Antibody Fv design against Myb/SANT-like DNA-binding domain-containing protein 3

The target is Myb/SANT-like DNA-binding domain-containing protein 3 from Pleocyemata, possibly a single domain of it: MAEYGEGAEGRRKWFIPYEKKVLTALIEQHKDVVECKKRDGASNREKEKVWEVIAAQFSAHPSTQARTSRELRRCWENMKARAKKALDR

The starting Fv, numbered sequentially along each chain: VH: QVQLQESGPGLVKPSETLSLTCTVSGYSNPFLISWNWIRQPFGKGLEWMGYIDDKGKTKFNPSLKNRVTISRDTSKNQFSLKLSSVTAADTAVYYCAREFFLLPFDYWGQGTTVTVSS VL: DIQMTQSPSSLSASVGDRVTITCRASQDIKKWLNWYQQKPGKAPKLLIYYASVLQSGVPSRFSGSGSGTDYTFTISSLQPEDIATYFCQQSYGLPATFGGGTKLEIK

Co-folded model of the target and the binder:
Amino acid sequence: MAEYGEGAEGRRKWFIPYEKKVLTALIEQHKDVVECKKRDGASNREKEKVWEVIAAQFSAHPSTQARTSRELRRCWENMKARAKKALDR
Amino acid sequence: QVQLQESGPGLVKPSETLSLTCTVSGYSNPFLISWNWIRQPFGKGLEWMGYIDDKGKTKFNPSLKNRVTISRDTSKNQFSLKLSSVTAADTAVYYCAREFFLLPFDYWGQGTTVTVSS
Amino acid sequence: DIQMTQSPSSLSASVGDRVTITCRASQDIKKWLNWYQQKPGKAPKLLIYYASVLQSGVPSRFSGSGSGTDYTFTISSLQPEDIATYFCQQSYGLPATFGGGTKLEIK
């Protein structure tokens, strides 16, 4: 299926639903590290390494637009905030 | 937890077809998952044979030429390997393994030995 | 095919020693390099992925590094339970390919 790469258009700002599905699946595979609550330097470095893996996986998927680890981490935080708000309704 | 278990005959005659099944049990979301066959001849290294992915697409190691078929039966949570025209060189331990997109093989079966002999 | 050249093929070391194993890929594999441990009669067990990321539950004495074509696996202080064969594997391209292995023994 053609994504947003048809033609020479710039990168899309917003994530589409399928991209959020991919991101969720990637985070699930790495949840022990991504959701680790330790805040020391070693734990933070490990978390950064895993986010670089997630970014590399996401960007390699044929139906996704390439994104940095920072962009993906922000997307995840926003998705969590939205989900929490829906439960609090 | 995901668990994989290989099954099939341990002895196959030369020129015949080797047939193995991997049964997958435990919780597993199929999205972005591929199911792989990997073999290891006695005292030698590991050789990737091929996979079938969550969409049913297959890929095979060119070194096995067109002797390999991989299929799945989603109703039984099984996937299968067929290797045609076997010779003694195909004697090995055969593993099934799970791969999540671009991650390494995180779950392996225990392995099953297949001997090709008259 | 991407060839993985692993060295040494065998290695003997004492408990407490620092152990280093290397893998060289025939082309740039962009850190898609994994390390496995295999004990006799058992399936391989994943230790490290994406060159340097430690798999959950793996002791911190294991580490990996590298980029491009050259990758290194290190055990900082060898323990008796680390006797095994170690393999690298690239997941950058198909077919997936493995190094020839390094048999590690305690002397």

Nothing here rests on measurement; all structures and outcomes are predictions.

Round 1 changes VH leucine 32 to valine, phenylalanine 100 to isoleucine, leucine 103 to tryptophan and aspartate 106 to threonine. On the target, Phe100 covers Ala25, Leu26 and Gln29, and Leu103 meets Gln29, His30 and Gln57; the other two only graze it. The edits render the binder far less potent in prediction. The replacements keep similar contacts, but VH Phe31 loses target Val22 and Ala25, and VH Phe101 loses its backbone hydrogen bond to target Gln57. The altered shapes may displace these neighbours.

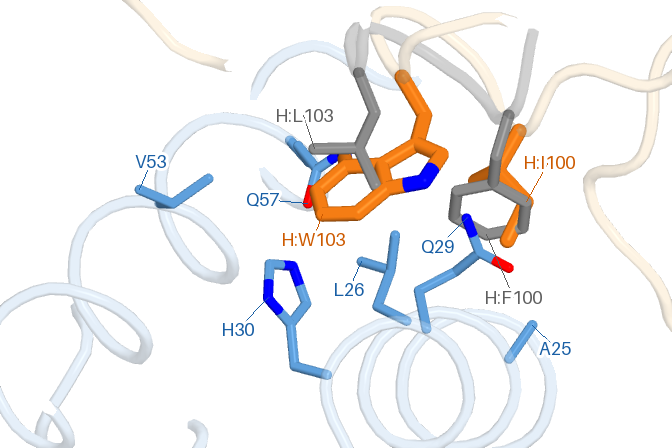
VH leucine 103 to tryptophan and phenylalanine 100 to isoleucine, with old side chains gray, new ones orange, and target residues including Leu26, Gln29 and His30 blue. These views use one predicted model apiece and draw its polar contacts as dashes; the discussion ignores those that don't recur across predictions.

Round 2 changes VL serine 52, which brushes target Lys49, to aspartate, and VL tyrosine 92, which has no stable contact, to asparagine. The modeled complex suggests tighter binding than at the start, and this becomes the working design. VL Asp52 makes a backbone hydrogen bond to target Lys49, and its negative charge may also suit the lysine, though neither edit is tested alone.

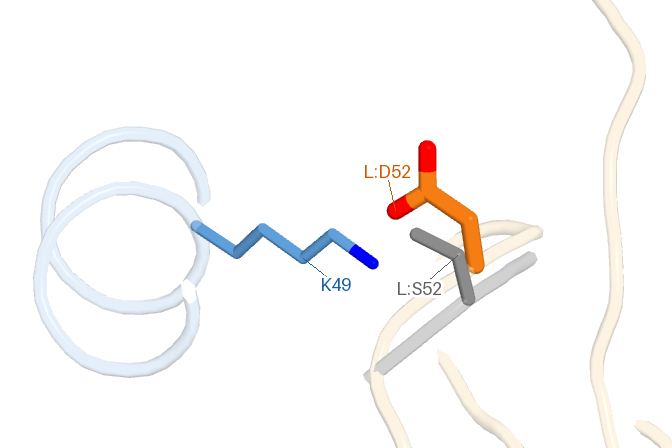
VL serine 52 to aspartate beside target Lys49.

Round 3 changes VH phenylalanine 31 to tyrosine, phenylalanine 101 to leucine and leucine 103 to threonine, plus VL tryptophan 32 to leucine. VH Phe31 lies against target Tyr18, Lys21, Val22 and Ala25, and VH Phe101 against target Gln57, Ala60 and His61. VH Leu103 and VL Trp32 also flank that glutamine. Should these edits be made, recognition is predicted to deteriorate sharply. No reliable binding arrangement emerges, perhaps because so much nonpolar surface around target Gln57 disappears at once.

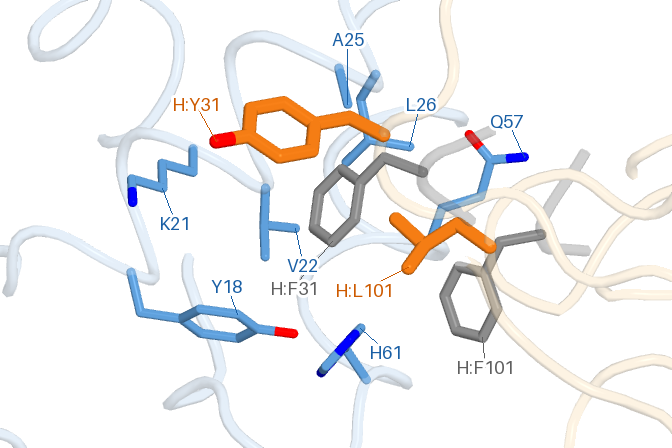
VH phenylalanine 101 to leucine and phenylalanine 31 to tyrosine near target Tyr18, Val22, Gln57 and His61.

Round 4 changes VH phenylalanine 31 to leucine and phenylalanine 101 to tryptophan, and VL tyrosines 49 and 50 to phenylalanine. Beyond the phenylalanine contacts just described, the tyrosines cover target His30, Val53 and Ala56. The edits leave the binder with much lower predicted potency. The VL rings keep their partners and VH Trp101 additionally reaches target Pro62, but VH Leu31 retains only target Lys21. Losing that broad aromatic face plausibly outweighs the gains.

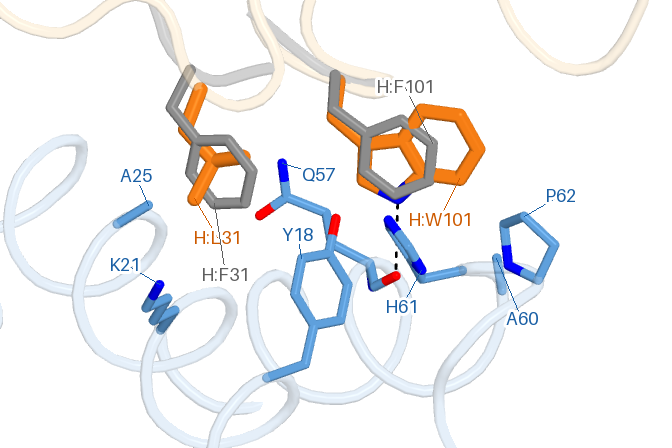
VH phenylalanine 101 to tryptophan and phenylalanine 31 to leucine near target Lys21, Gln57, His61 and Pro62.

Round 5 changes VH leucine 32, lightly touching target Val22, Ala25 and His61, to glutamine, and VH phenylalanine 101, on target Gln57, Ala60 and His61, to isoleucine. The model suggests looser binding than in the working design. VH Gln32 hydrogen-bonds to target Tyr18 and His61, while VH Ile101 trades target Ala60 and His61 for Leu26. The new bonds may not repay the cost of removing a ring and stripping water from an amide.

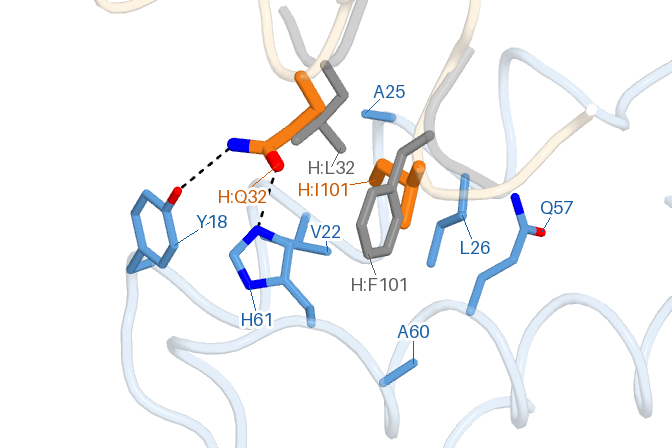
VH phenylalanine 101 to isoleucine and leucine 32 to glutamine near target Tyr18, Leu26, Gln57 and His61.

Round 6 changes VH serine 34 to threonine and glutamate 99 to glutamine, and VL glycine 93 to alanine and alanine 96 to leucine. None steadily touches the target. With these edits, recognition is expected to improve, and all are carried forward. The new residues also stay off the target, but at target Gln29, VH Asp106 replaces VH Arg98 as hydrogen-bond partner and VH Leu103 gains contact. An indirect effect on loop support seems likely.

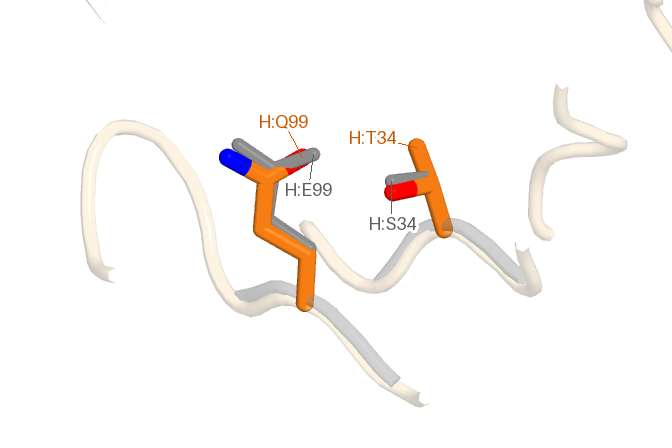
VH serine 34 to threonine and glutamate 99 to glutamine, with no target residue nearby.

Round 7 changes VH lysine 57 to arginine and VL leucine 94 to asparagine, both without lasting target contact. The edits render the binder about equally potent in prediction and are not kept. Neither replacement engages the target, which fits that result.

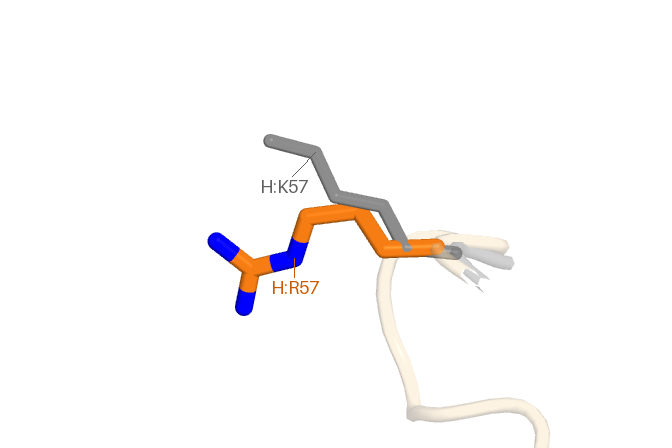
VH lysine 57 to arginine, with no target residue close enough to draw.

Round 8 changes VH proline 104 to glycine and VL leucine 94 to asparagine, neither a contact position. The modeled complex suggests tighter binding, and both edits join the working design. They make no contacts themselves, but VH Asn29 now hydrogen-bonds to target Glu28 and VH Arg98 to target Gln29, while VH Leu102 eases off target Gln57. Since the VL edit brings no evident gain in round 7, glycine is the likelier cause, perhaps by letting CDR-H3 settle in a way proline prevents.

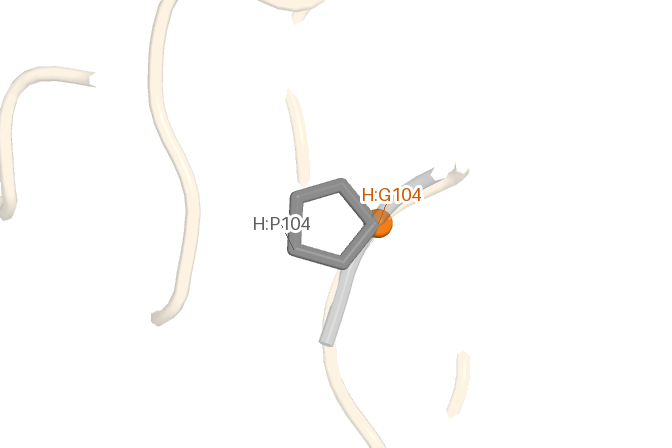
VH proline 104 to glycine, with no target residue in range.

Round 9 changes VH leucine 32 and VL tryptophan 32 to tyrosine. The leucine skims target Val22, Ala25, Leu26 and His61, and the tryptophan rests on target Ala56 and Gln57. Should both edits be made, predicted recognition deteriorates greatly. The complex cannot be placed with confidence, so crowding at VH 32 and lost packing at VL 32 are only possible explanations.

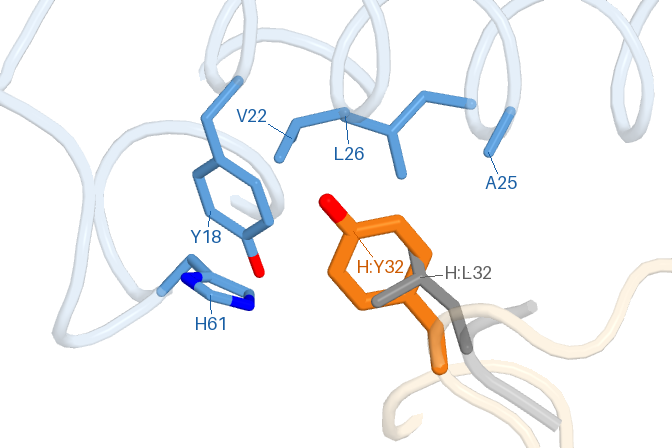
VH leucine 32 to tyrosine among target Tyr18, Val22, Ala25, Leu26 and His61.

Round 10 changes VH proline 30 to glycine and lysine 57 to arginine, neither in steady contact with the target. The edits leave predicted potency about the same and are dropped. No contact appears, and the bond from VH Asn29 to target Glu28 disappears, suggesting that it contributes little.

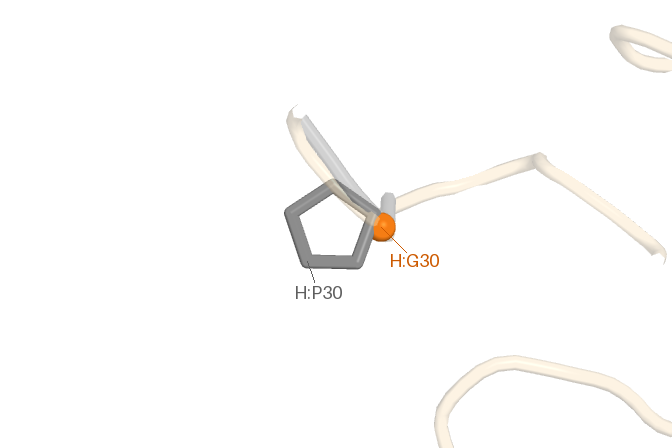
VH proline 30 to glycine, with no target residue nearby.

Round 11 changes VH asparagine 29, bonded to target Glu28, to histidine, and VH phenylalanine 101, on target Gln57, Ala60 and His61, to tyrosine. The model suggests far looser binding than in the working design. It gives no dependable geometry to explain this. The added hydroxyl may be hard to accommodate, but the histidine could also be responsible.

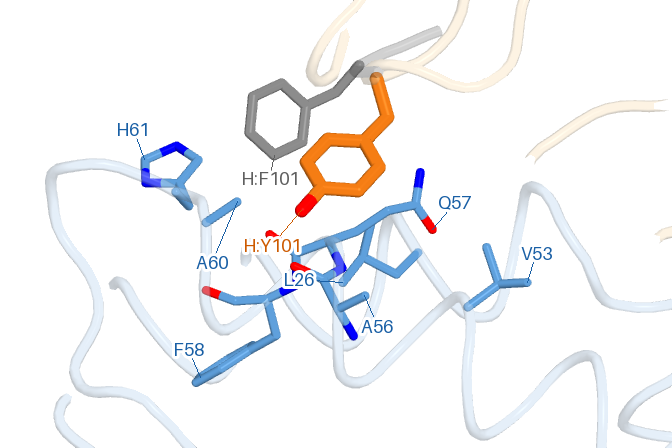
VH phenylalanine 101 to tyrosine, laid onto the earlier design's pose, near target Leu26, Gln57, Ala60 and His61.

Round 12 changes VH leucine 102, at the edge of target Gln57 and Ala60, to phenylalanine, and VH aspartate 106, bonded to target Gln29, to serine. With this pair, recognition is expected to deteriorate. VH Phe102 takes over target Ala60 from VH Phe101, and the hydrogen bonds to target Glu28 and Gln29 vanish. The pair seems to give up polar contacts for little added packing.

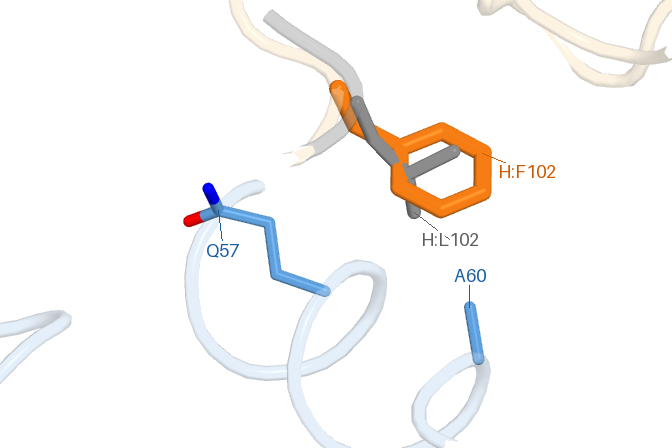
VH leucine 102 to phenylalanine beside target Gln57 and Ala60.

Round 13 changes VH tyrosine 27 to phenylalanine, phenylalanine 31 to proline and phenylalanine 100 to valine, plus VL tyrosine 49 to glutamine. VH Tyr27 grazes target Glu28, the phenylalanines line the target helix from Tyr18 to Gln29, and VL Tyr49 covers target His30 and Val53. The edits render the binder far less potent in the model. VH Pro31 keeps only target Ala25 while adding a backbone bond to Gln29, VH Val100 keeps only target Gln29, and the other two disengage. The combined loss of aromatic packing is the likely cost.

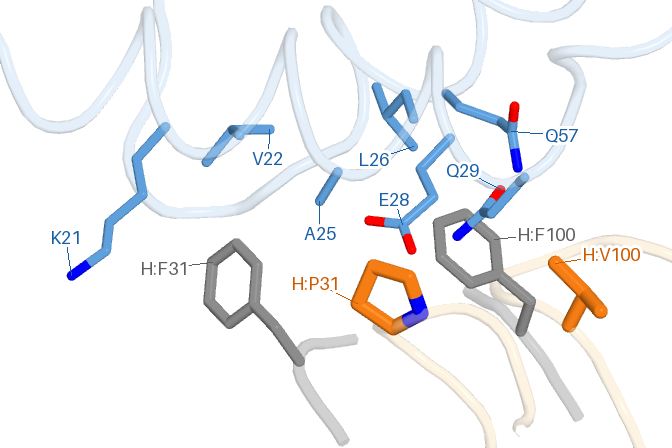
VH phenylalanine 31 to proline and phenylalanine 100 to valine near target Lys21, Ala25, Leu26 and Gln29.

Round 14 changes VH threonine 34 back to serine and glutamine 99 to methionine, both clear of the target. The modeled complex suggests that binding loosens. Only the bond from VH Asn29 to target Glu28 is lost, as happens harmlessly in round 10, so the contacts do not explain the result.

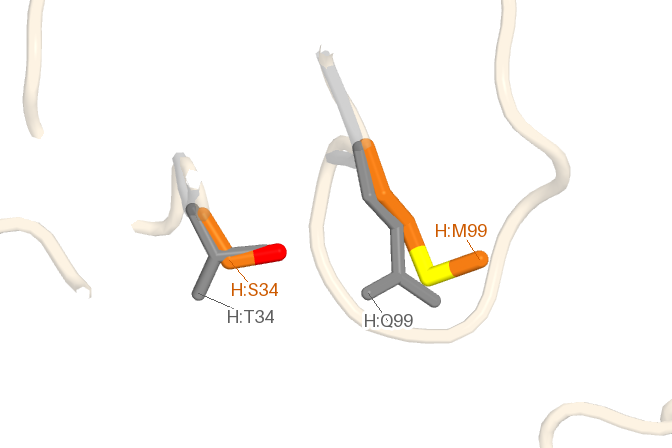
VH threonine 34 to serine and glutamine 99 to methionine, with no target residue in range.

Round 15 changes VH asparagine 29, bonded to target Glu28, to tyrosine, and VH phenylalanine 100, on target Ala25, Leu26 and Gln29, to asparagine. Should these edits be made, predicted recognition continues about unaltered, so they are not kept. VH Asn100 holds only target Gln29 and some neighbouring contacts lapse. However, VH Tyr29 covers target Ala25 and Glu28, and VH Leu32 settles onto target Val22, Ala25 and Leu26, which may compensate.

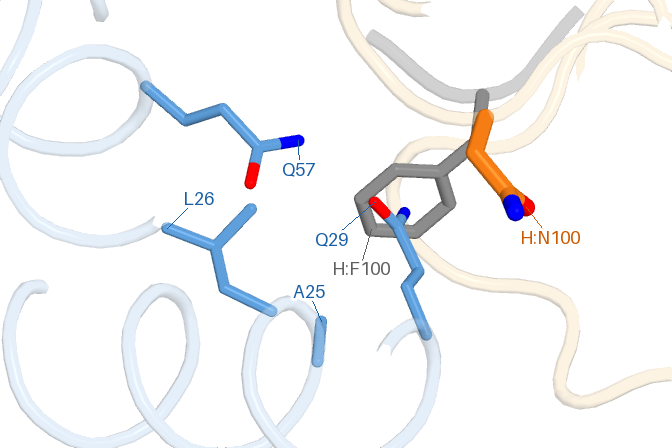
VH phenylalanine 100 to asparagine near target Ala25, Leu26, Gln29 and Gln57.

The best design is that of round 8, which carries the edits of rounds 2, 6 and 8 and is predicted to bind far better than the start: VH: QVQLQESGPGLVKPSETLSLTCTVSGYSNPFLITWNWIRQPFGKGLEWMGYIDDKGKTKFNPSLKNRVTISRDTSKNQFSLKLSSVTAADTAVYYCARQFFLLGFDYWGQGTTVTVSS VL: DIQMTQSPSSLSASVGDRVTITCRASQDIKKWLNWYQQKPGKAPKLLIYYADVLQSGVPSRFSGSGSGTDYTFTISSLQPEDIATYFCQQSNANPLTFGGGTKLEIK

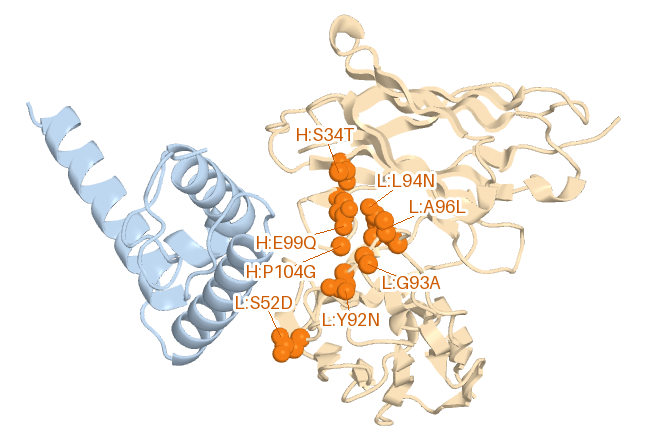
The final complex, with the target pale blue, the binder pale orange and side chains that differ from the start as orange spheres.

The predictions favor broad nonpolar side chains against the target's helices. VH Phe31 and Phe100 cover the face from target Tyr18 to Gln29. VH Phe101, VH Leu103 and VL Trp32 surround target Gln57, and VL Tyr49 and Tyr50 cover target Val53. Polar partners complete the site, with VH Arg98 and Asp106 at target Gln29 and VL Asp52 at target Lys49. The other retained edits, including VH Thr34, Gln99 and Gly104, make no steady contact, so positions that may shape the loops deserve attention too.

The predictions disfavor every tested combination that replaces VH Phe31, Leu32, Phe101 or Leu103, or VL Trp32 or Tyr49, although none is changed alone. VH Phe100 appears replaceable when neighbours cover its patch, and the bond to target Glu28 appears dispensable. Above all, the models argue against shedding several aromatic contacts together or trading them for new hydrogen bonds.